# A nanobody at the surface of human ELP6

The target is human Elongator complex protein 6 (ELP6): MFVELNNLLNTTPDRAEQGKLTLLCDAKTDGSFLVHHFLSFYLKANCKVCFVALIQSFSHYSIVGQKLGVSLTMARERGQLVFLEGLKSAVDVVFQAQKEPHPLQFLREANAGNLKPLFEFVREALKPVDSGEARWTYPVLLVDDLSVLLSLGMGAVAVLDFIHYCRATVCWELKGNMVVLVHDSGDAEDEENDILLNGLSHQSHLILRAEGLATGFCRDVHGQLRILWRRPSQPAVHRDQSFTYQYKIQDKSVSFFAKGMSPAVL

The starting binder is a 124-residue nanobody: QVQLVESGGGLVQAGGSLRLSCAASGRTFSRYAMAWFRRAPGKEREFVAAISRSGGYTFYTDSVKGRFTISRDHAKNTVSLQMNSLRPEDTAVYYCAADTSGFYLVEPDEYDYWGQGTRVTVSA

Predicted starting complex, target first:
Amino acid sequence: MFVELNNLLNTTPDRAEQGKLTLLCDAKTDGSFLVHHFLSFYLKANCKVCFVALIQSFSHYSIVGQKLGVSLTMARERGQLVFLEGLKSAVDVVFQAQKEPHPLQFLREANAGNLKPLFEFVREALKPVDSGEARWTYPVLLVDDLSVLLSLGMGAVAVLDFIHYCRATVCWELKGNMVVLVHDSGDAEDEENDILLNGLSHQSHLILRAEGLATGFCRDVHGQLRILWRRPSQPAVHRDQSFTYQYKIQDKSVSFFAKGMSPAVL
Amino acid sequence: QVQLVESGGGLVQAGGSLRLSCAASGRTFSRYAMAWFRRAPGKEREFVAAISRSGGYTFYTDSVKGRFTISRDHAKNTVSLQMNSLRPEDTAVYYCAADTSGFYLVEPDEYDYWGQGTRVTVSA
Repeated sequence: MFVELNNLLNTTPDRAEQGKLTLLCDAKTDGSFLVHHFLSFYLKANCKVCFVALIQSFSHYSIVGQKLGVSLTMARERGQLVFLEGLKSAVDVVFQAQKEPHPLQFLREANAGNLKPLFEFVREALKPVDSGEARWTYPVLLVDDLSVLLSLGMGAVAVLDFIHYCRATVCWELKGNMVVLVHDSGDAEDEENDILLNGLSHQSHLILRAEGLATGFCRDVHGQLRILWRRPSQPAVHRDQSFTYQYKIQDKSVSFFAKGMSPAVL
Repeated sequence: QVQLVESGGGLVQAGGSLRLSCAASGRTFSRYAMAWFRRAPGKEREFVAAISRSGGYTFYTDSVKGRFTISRDHAKNTVSLQMNSLRPEDTAVYYCAADTSGFYLVEPDEYDYWGQGTRVTVSA
């Protein structure tokens, strides 16, 4: 996890709020460092984690996780991490001779638009243990990324319904957290992307938006992060709050600067 | 860069209707999420309604739901606010705002571009 991001979010693994949906989005840049942050954060918080990785491999996240001080291999072996690897499963799901239920069966042409099996996978992965053992602090769902579902021909409404069912189960019933990544296509004619982004932002308690710089790329500033709080922790104040920082990604850390205070200020 | 010009304000009796319009300059109108804010005398600007870049998503503050309708017309580069069943508490200066964030925002500080405002007065 990135300590400077925790400072901006005023949180640590031992005091994170529960019952929240966090939206991660990026435009003209790669915001995937935010996914790695939250994965390592919740593993260090001793949470039960269900991670739906629709593009990248387990090996990819494991390499980055090691740099951030977590062993994804050990977390999976001890039952803390349930990992669904979309690319690894795609050939088996599409070409399976037997039409057995699968979390990714929406990859089959006949099942396009049906995300119920994926929701059932999430629910099963995060359900409480009947033995009464409080082994994990709370459940967490991560999805990297929901834009893949749109690219596969899902409608934004179907994806929003899936997220609504997950939120009702993971956040409300189980008092856990959710983190989802959506890429902003930047295309005004891409109505499905626009509906998905706005529908998710309505349901989200925290939005982190990573943006590429418009001009003046330099090695000391890699992008801009907007932090939007939809529901502040003070119940008497019901207003959104937003903050903007420039950032630089390093091998094991990310540095943040107030706008106009970066080391490479011109 | 976009310039925004509001019109359609005026004096109306309670229960009446007005339609506000916001004309946007430039070919980049379709890149902006658009919103209406209002400022009552002695109060801060408050969010009224927003519409996404494509027009596929709209959002309203609770006090105007069912009475106000936001829409956009890409051919005319305009955003409109149809205000029905007006009440005295709707009296304010109404502002059009634009942002490139890709989704709706409810805080004034999030919007990069603002119109000069159009006054709406609702008499009892």

The site spans an ELP6 helix carrying D194, N198 and H202, strands carrying I207, R209, R226 and L228, and a loop containing R239 and D240. The nanobody's CDR2 lies against the helix, while CDR3 reaches across all three regions. Numbering runs sequentially along each chain, without an antibody scheme. All structures and outcomes here come from a model: they are plausible, but untested by experiment.

## CDR3 from helix to loop

The first mutant combines F103W and V106T, and computed binding goes down. Binder F103 originally rests against target N198, S201, I207 and R209, while V106 only grazes target R230 and D240. The mutant cannot be placed reliably. Tryptophan may be too large here, although the two changes are not tested separately.

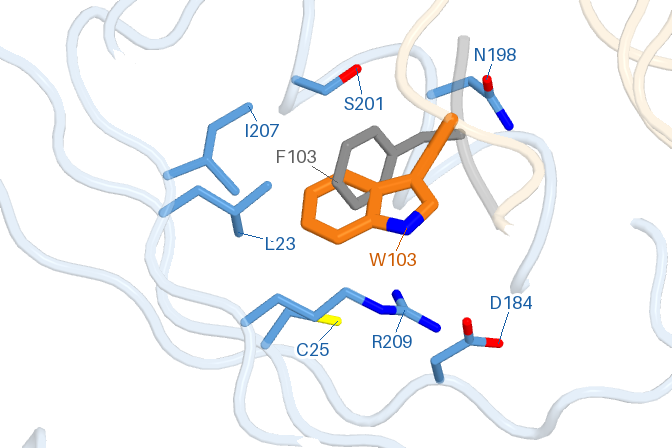
F103W near target N198, S201, I207 and R209, with the old side chain gray, the new one orange and target residues blue. Each close-up shows one of several predicted models, with close polar atoms joined by dashes; the text follows the consensus of the predictions, so the two can differ.

Making Y104W, V106T and E107S in the starting design leaves computed binding about level. W104 keeps the backbone hydrogen bond to target N198 but lacks tyrosine's hydrogen bond to H202. Binder T106 gains a hydrogen bond to target D240, and E107S removes a negative charge beside that aspartate. Gains and losses may cancel, and the starting design remains the running best.

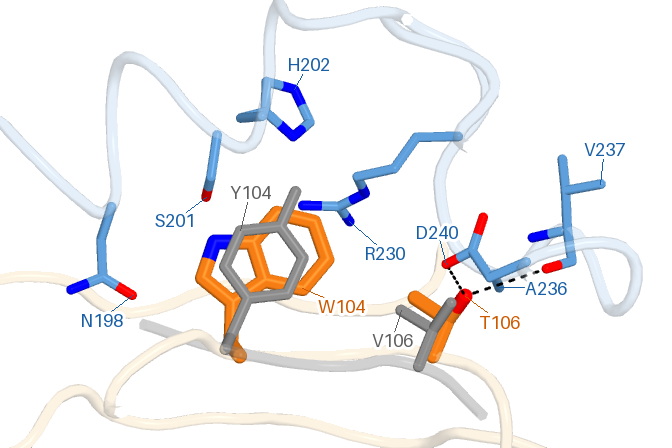
Y104W and V106T with target N198, H202, R230 and D240.

With F59H, V106T and E107S, the modelled interface improves slightly. H59 makes less contact with target H202 than phenylalanine does. Binder T106 forms backbone and side-chain hydrogen bonds with target D240, and S107 sits against it without glutamate's like charge. A better match to this acidic spot is a plausible cause. All three changes enter the running best.

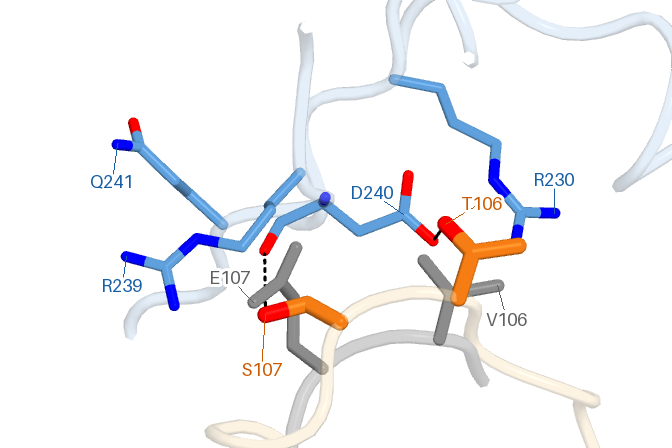
E107S and V106T beside target R230, R239, D240 and Q241.

T106L is predicted to be harmful. Leucine contacts target H238, but the hydrogen bonds to D240 disappear, suggesting that a small polar side chain suits this position. Binder S107 also loses contact with D240, and binder E110 loses its salt bridge to target R226. Threonine stays.

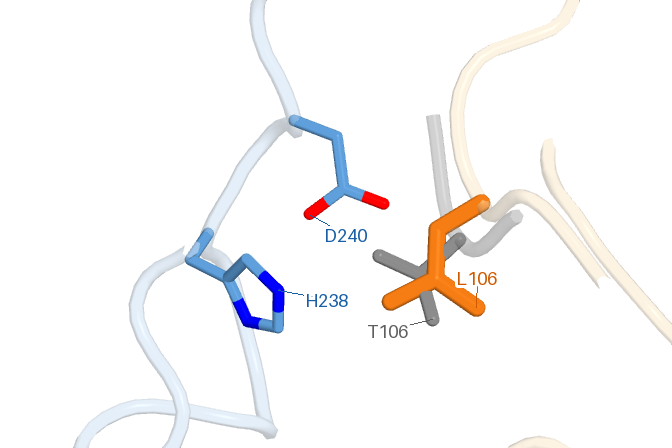
T106L with target H238 and D240.

Pairing K65E with L105M brings a predicted gain, and both are kept. Binder position 65, in the framework, has no lasting target contact in either form. L105 only brushes target R226, L228, R230 and D240, whereas methionine settles against L228. Its flexible, unbranched chain may reach that hydrophobic surface more easily, though K65E could also contribute.

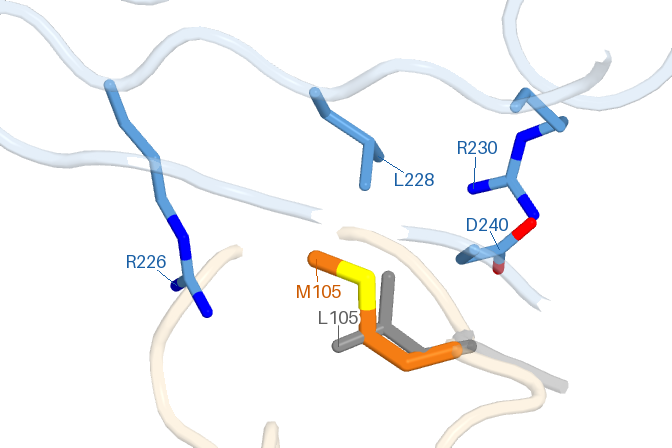
L105M among target R226, L228, R230 and D240.

## CDR1 and its neighboring loops

A33I with H59F sends computed binding sharply down, and neither is kept. Beforehand, binder A33 has no stable target contact and H59 skims target H202; afterwards, the binding mode is uncertain. Since the starting design accommodates F59, suspicion falls on isoleucine, whose bulk might disturb the nanobody's own loops.

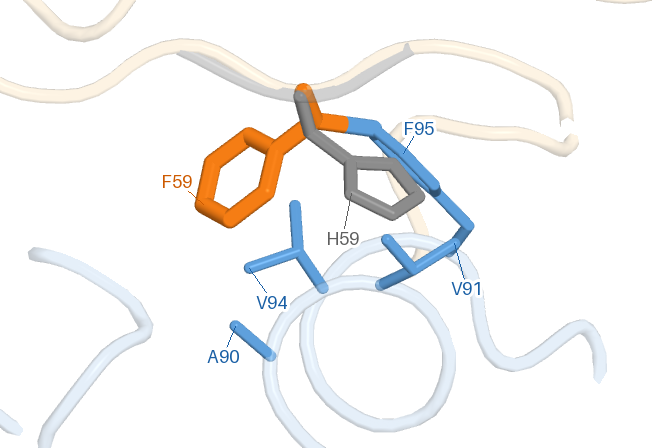
H59F with target A90, V91, V94 and F95, the earlier binder superimposed on the mutant's pose.

The next mutant carries M105L, P108E and E110Q, and the predicted loss is large. In the running best, M105 contacts target L228, P108 contacts target R239, and E110 has a salt bridge to target R226 and hydrogen bonds to S242. Losing proline's rigidity could matter too, but without a dependable complex the causes cannot be separated. All three are dropped.

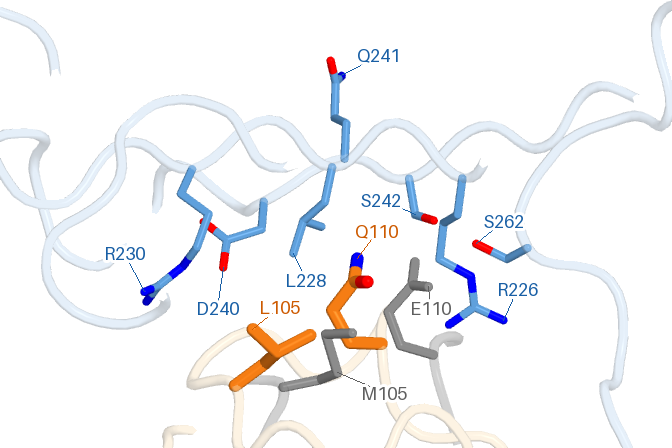
E110Q and M105L near target R226, L228 and S242.

Together, R31Y, A33V, H59F and T100Y give a slight predicted gain and become part of the running best. R31Y removes a positive charge near target K28, leaving a tyrosine that grazes target G186. F59 restores packing against target H202, Y100 lightly touches target K28 and R209, and V33, like alanine, has no steady partner. Binder S107 also picks up target R239. Reduced repulsion and better packing are reasonable explanations, but no single change earns the credit.

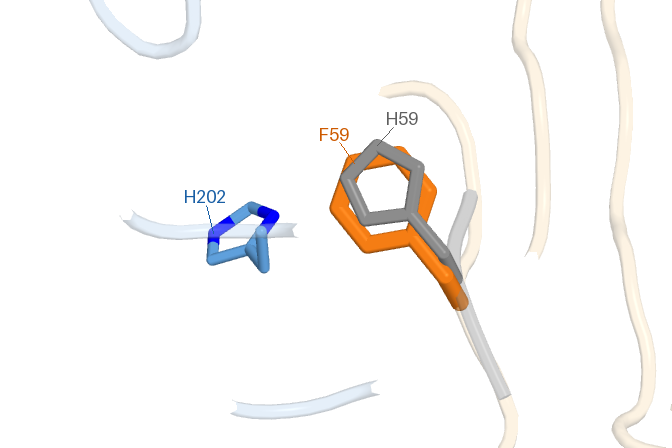
H59F beside target H202.

With S30R, F103Y and D109E, the modelled interface deteriorates severely, so the running best stands. Of the original residues, only F103 is closely engaged, against target N198, S201, I207, R209 and L228. S30 just reaches target A188, and D109 has no regular contact. The mutant yields no trustworthy placement, so the contacts cannot identify the cause.

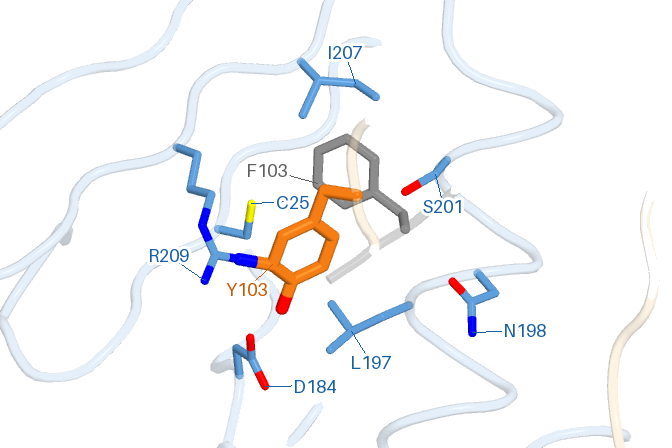
F103Y with target L197, N198, S201, I207 and R209.

R27F plus Y31R is predicted to be very harmful and is not kept. Binder R27 has no persistent target contact, and Y31 only brushes target G186, yet the mutant has no well-defined position. Restoring R31 might revive repulsion from target K28, but earlier designs tolerate that arginine, so the size of the loss is unexplained.

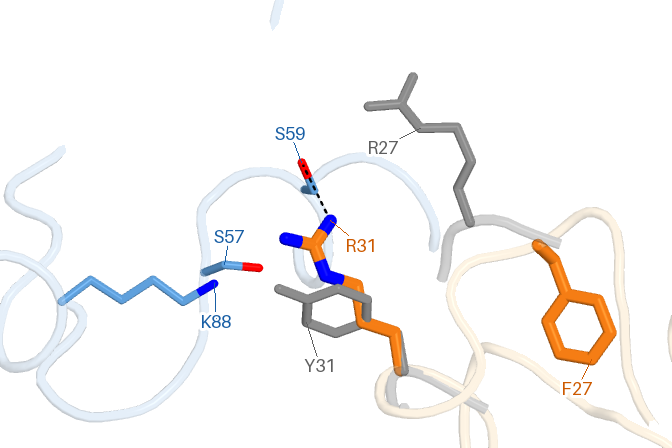
Y31R and R27F with target S57, S59 and K88, the earlier binder superimposed on the mutant's pose.

## Along the target's helix and strands

G56K and S101F together cause a large predicted loss, and both are discarded. G56 lies close to target E191, D194 and I195, and S101 makes a backbone hydrogen bond to target R209. Lysine might look attractive beside those acids, but no convincing complex forms. One or both positions may lack room for a large side chain.

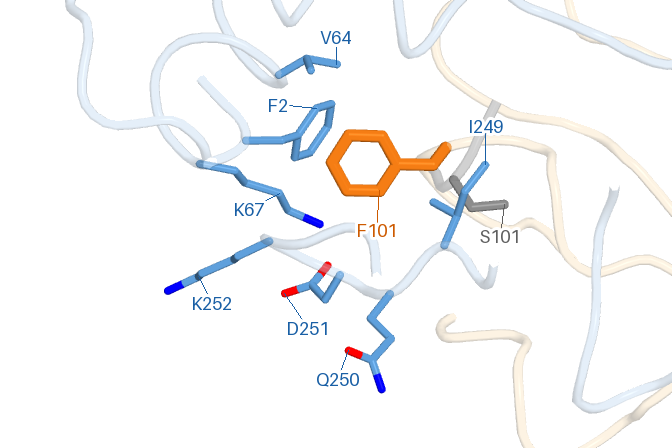
S101F with target F2, V64, K67 and I249, the earlier binder superimposed on the mutant's pose.

When F103Y is paired with E110D, computed binding goes up, and both changes are carried forward. Y103 retains contacts with target S201, I207, R209 and L228, and trades N198 for L197. The shorter D110 still hydrogen-bonds to target S242, but meets target R226 through a backbone hydrogen bond instead of a salt bridge. Binder S107 loses contact with target R239. Because F103Y fares poorly alongside S30R and D109E, its value seems to depend on the accompanying changes.

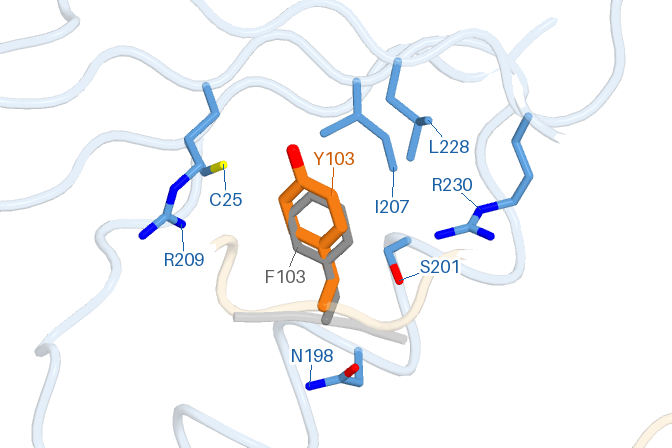
F103Y among target S201, I207, R209 and L228.

F59H alone is predicted to be harmless but offers no advantage, so phenylalanine stays. Contact with target H202 thins, binder R53 loses its salt bridge to target D194, and binder M105 loses contact with target R226. New packing may compensate: binder Y103 gains target C25 and N198, and binder T61 gains target A236.

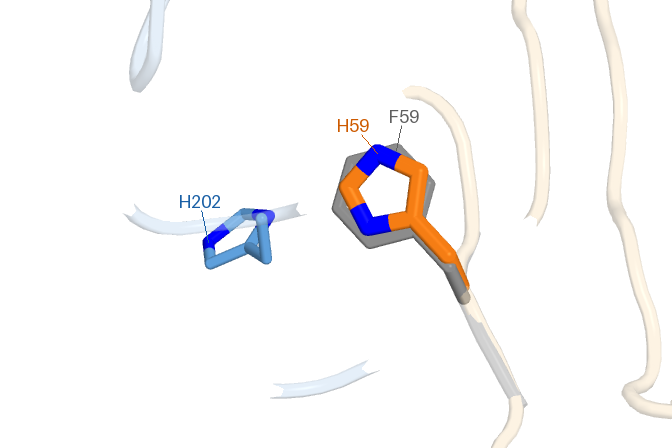
F59H beside target H202.

D109E hardly moves computed binding and is not adopted. Aspartate has no steady partner, whereas the longer glutamate forms a salt bridge with target R239. Binder T106 and S107 gain contacts with the same target loop, while M105 loses target R226. An added salt bridge need not bring a net benefit, perhaps because exposed charges are already well solvated.

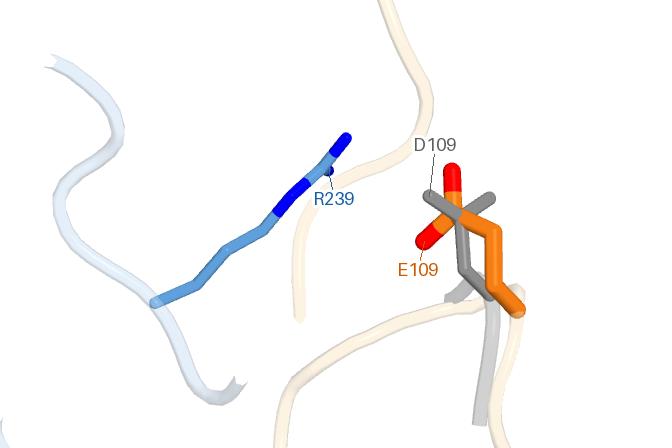
D109E with target R239.

After Y57Q, the modelled interface deteriorates greatly. The tyrosine ring lies against target N198 and G199, where glycine's lack of a side chain leaves the helix surface open. With glutamine, the nanobody has no reliable placement. This isolated change suggests that broad, flat packing matters here, and Y57 is retained.

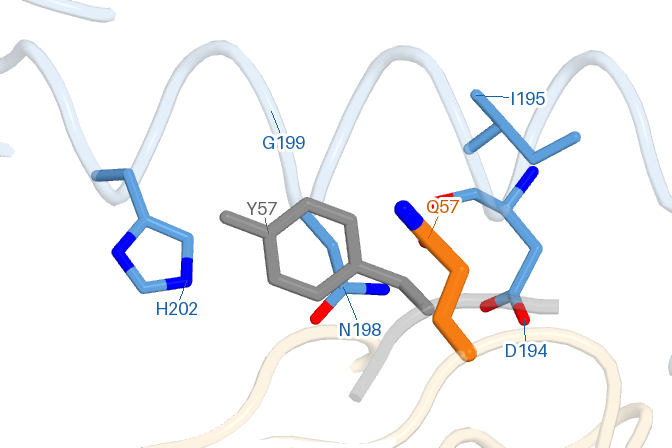
Y57Q near target I195, N198, G199 and H202.

## The framework and rim

T61E is predicted to be neutral and is left out. Neither side chain engages the target consistently from this framework position. Elsewhere, binder S107 gains target R239, M105 loses target R226, and S101 loses its backbone hydrogen bond to target R209, with little net effect.

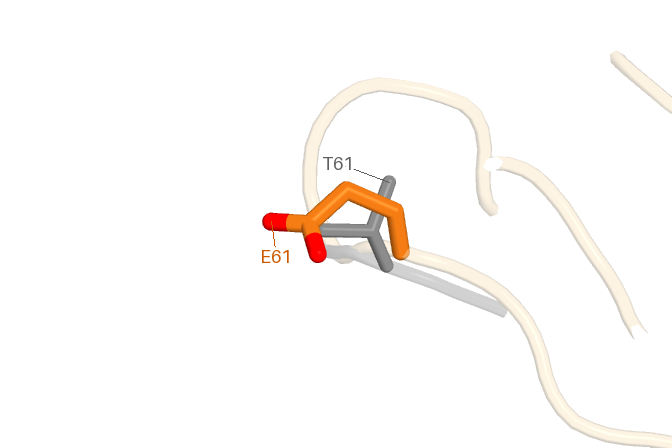
T61E, with no target residue close enough to draw.

S30R with D109E yields neither a predicted gain nor a loss, and the running best is unchanged. R30 rests on target A188, which serine only grazes, while E109 this time finds no stable partner. Binder S107 gains a hydrogen bond to the backbone of target D240, and M105 loses target R226. These changes are tolerated with Y103 and D110 but not with Y103 and E110, hinting that binder position 110 influences how CDR3 fits.

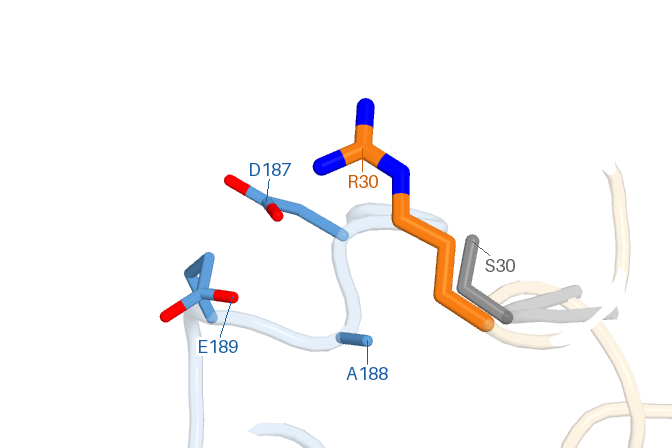
S30R beside target D187, A188 and E189.

## The whole interface

The overall best design is: QVQLVESGGGLVQAGGSLRLSCAASGRTFSYYVMAWFRRAPGKEREFVAAISRSGGYTFYTDSVEGRFTISRDHAKNTVSLQMNSLRPEDTAVYYCAADYSGYYMTSPDDYDYWGQGTRVTVSA

It carries R31Y, A33V, K65E, T100Y, F103Y, L105M, V106T, E107S and E110D. Its predicted gain over the start is large, although confidence in the modelled interface is moderate.

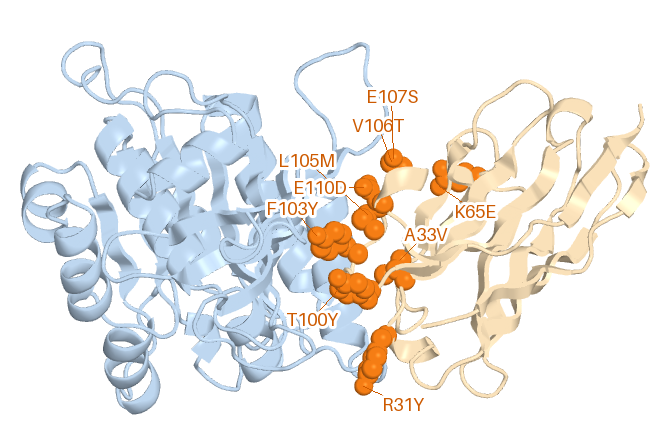
The final complex, with ELP6 pale blue, the nanobody pale orange and side chains that differ from the start as orange spheres.

Along the helix, the predictions favor binder S52, R53 and S54 as polar partners for target D194, an aromatic Y57 over target N198 and G199, and Y104 against target H202. Binder position 59 accepts phenylalanine or histidine. Between helix and strands, they favor a single aromatic ring at binder position 103, best as tyrosine together with D110, and a flexible methionine at 105. Acidic binder residues D99 and D110 face target R226, while small, polar T106 and S107 suit the loop around target D240.

The predictions argue against glutamine at binder position 57 and leucine at 106. Less certainly, since these changes come in combinations, they discourage tryptophan at 103, isoleucine at 33, large side chains at 56 or 101, and like charges beside target K28 and D240.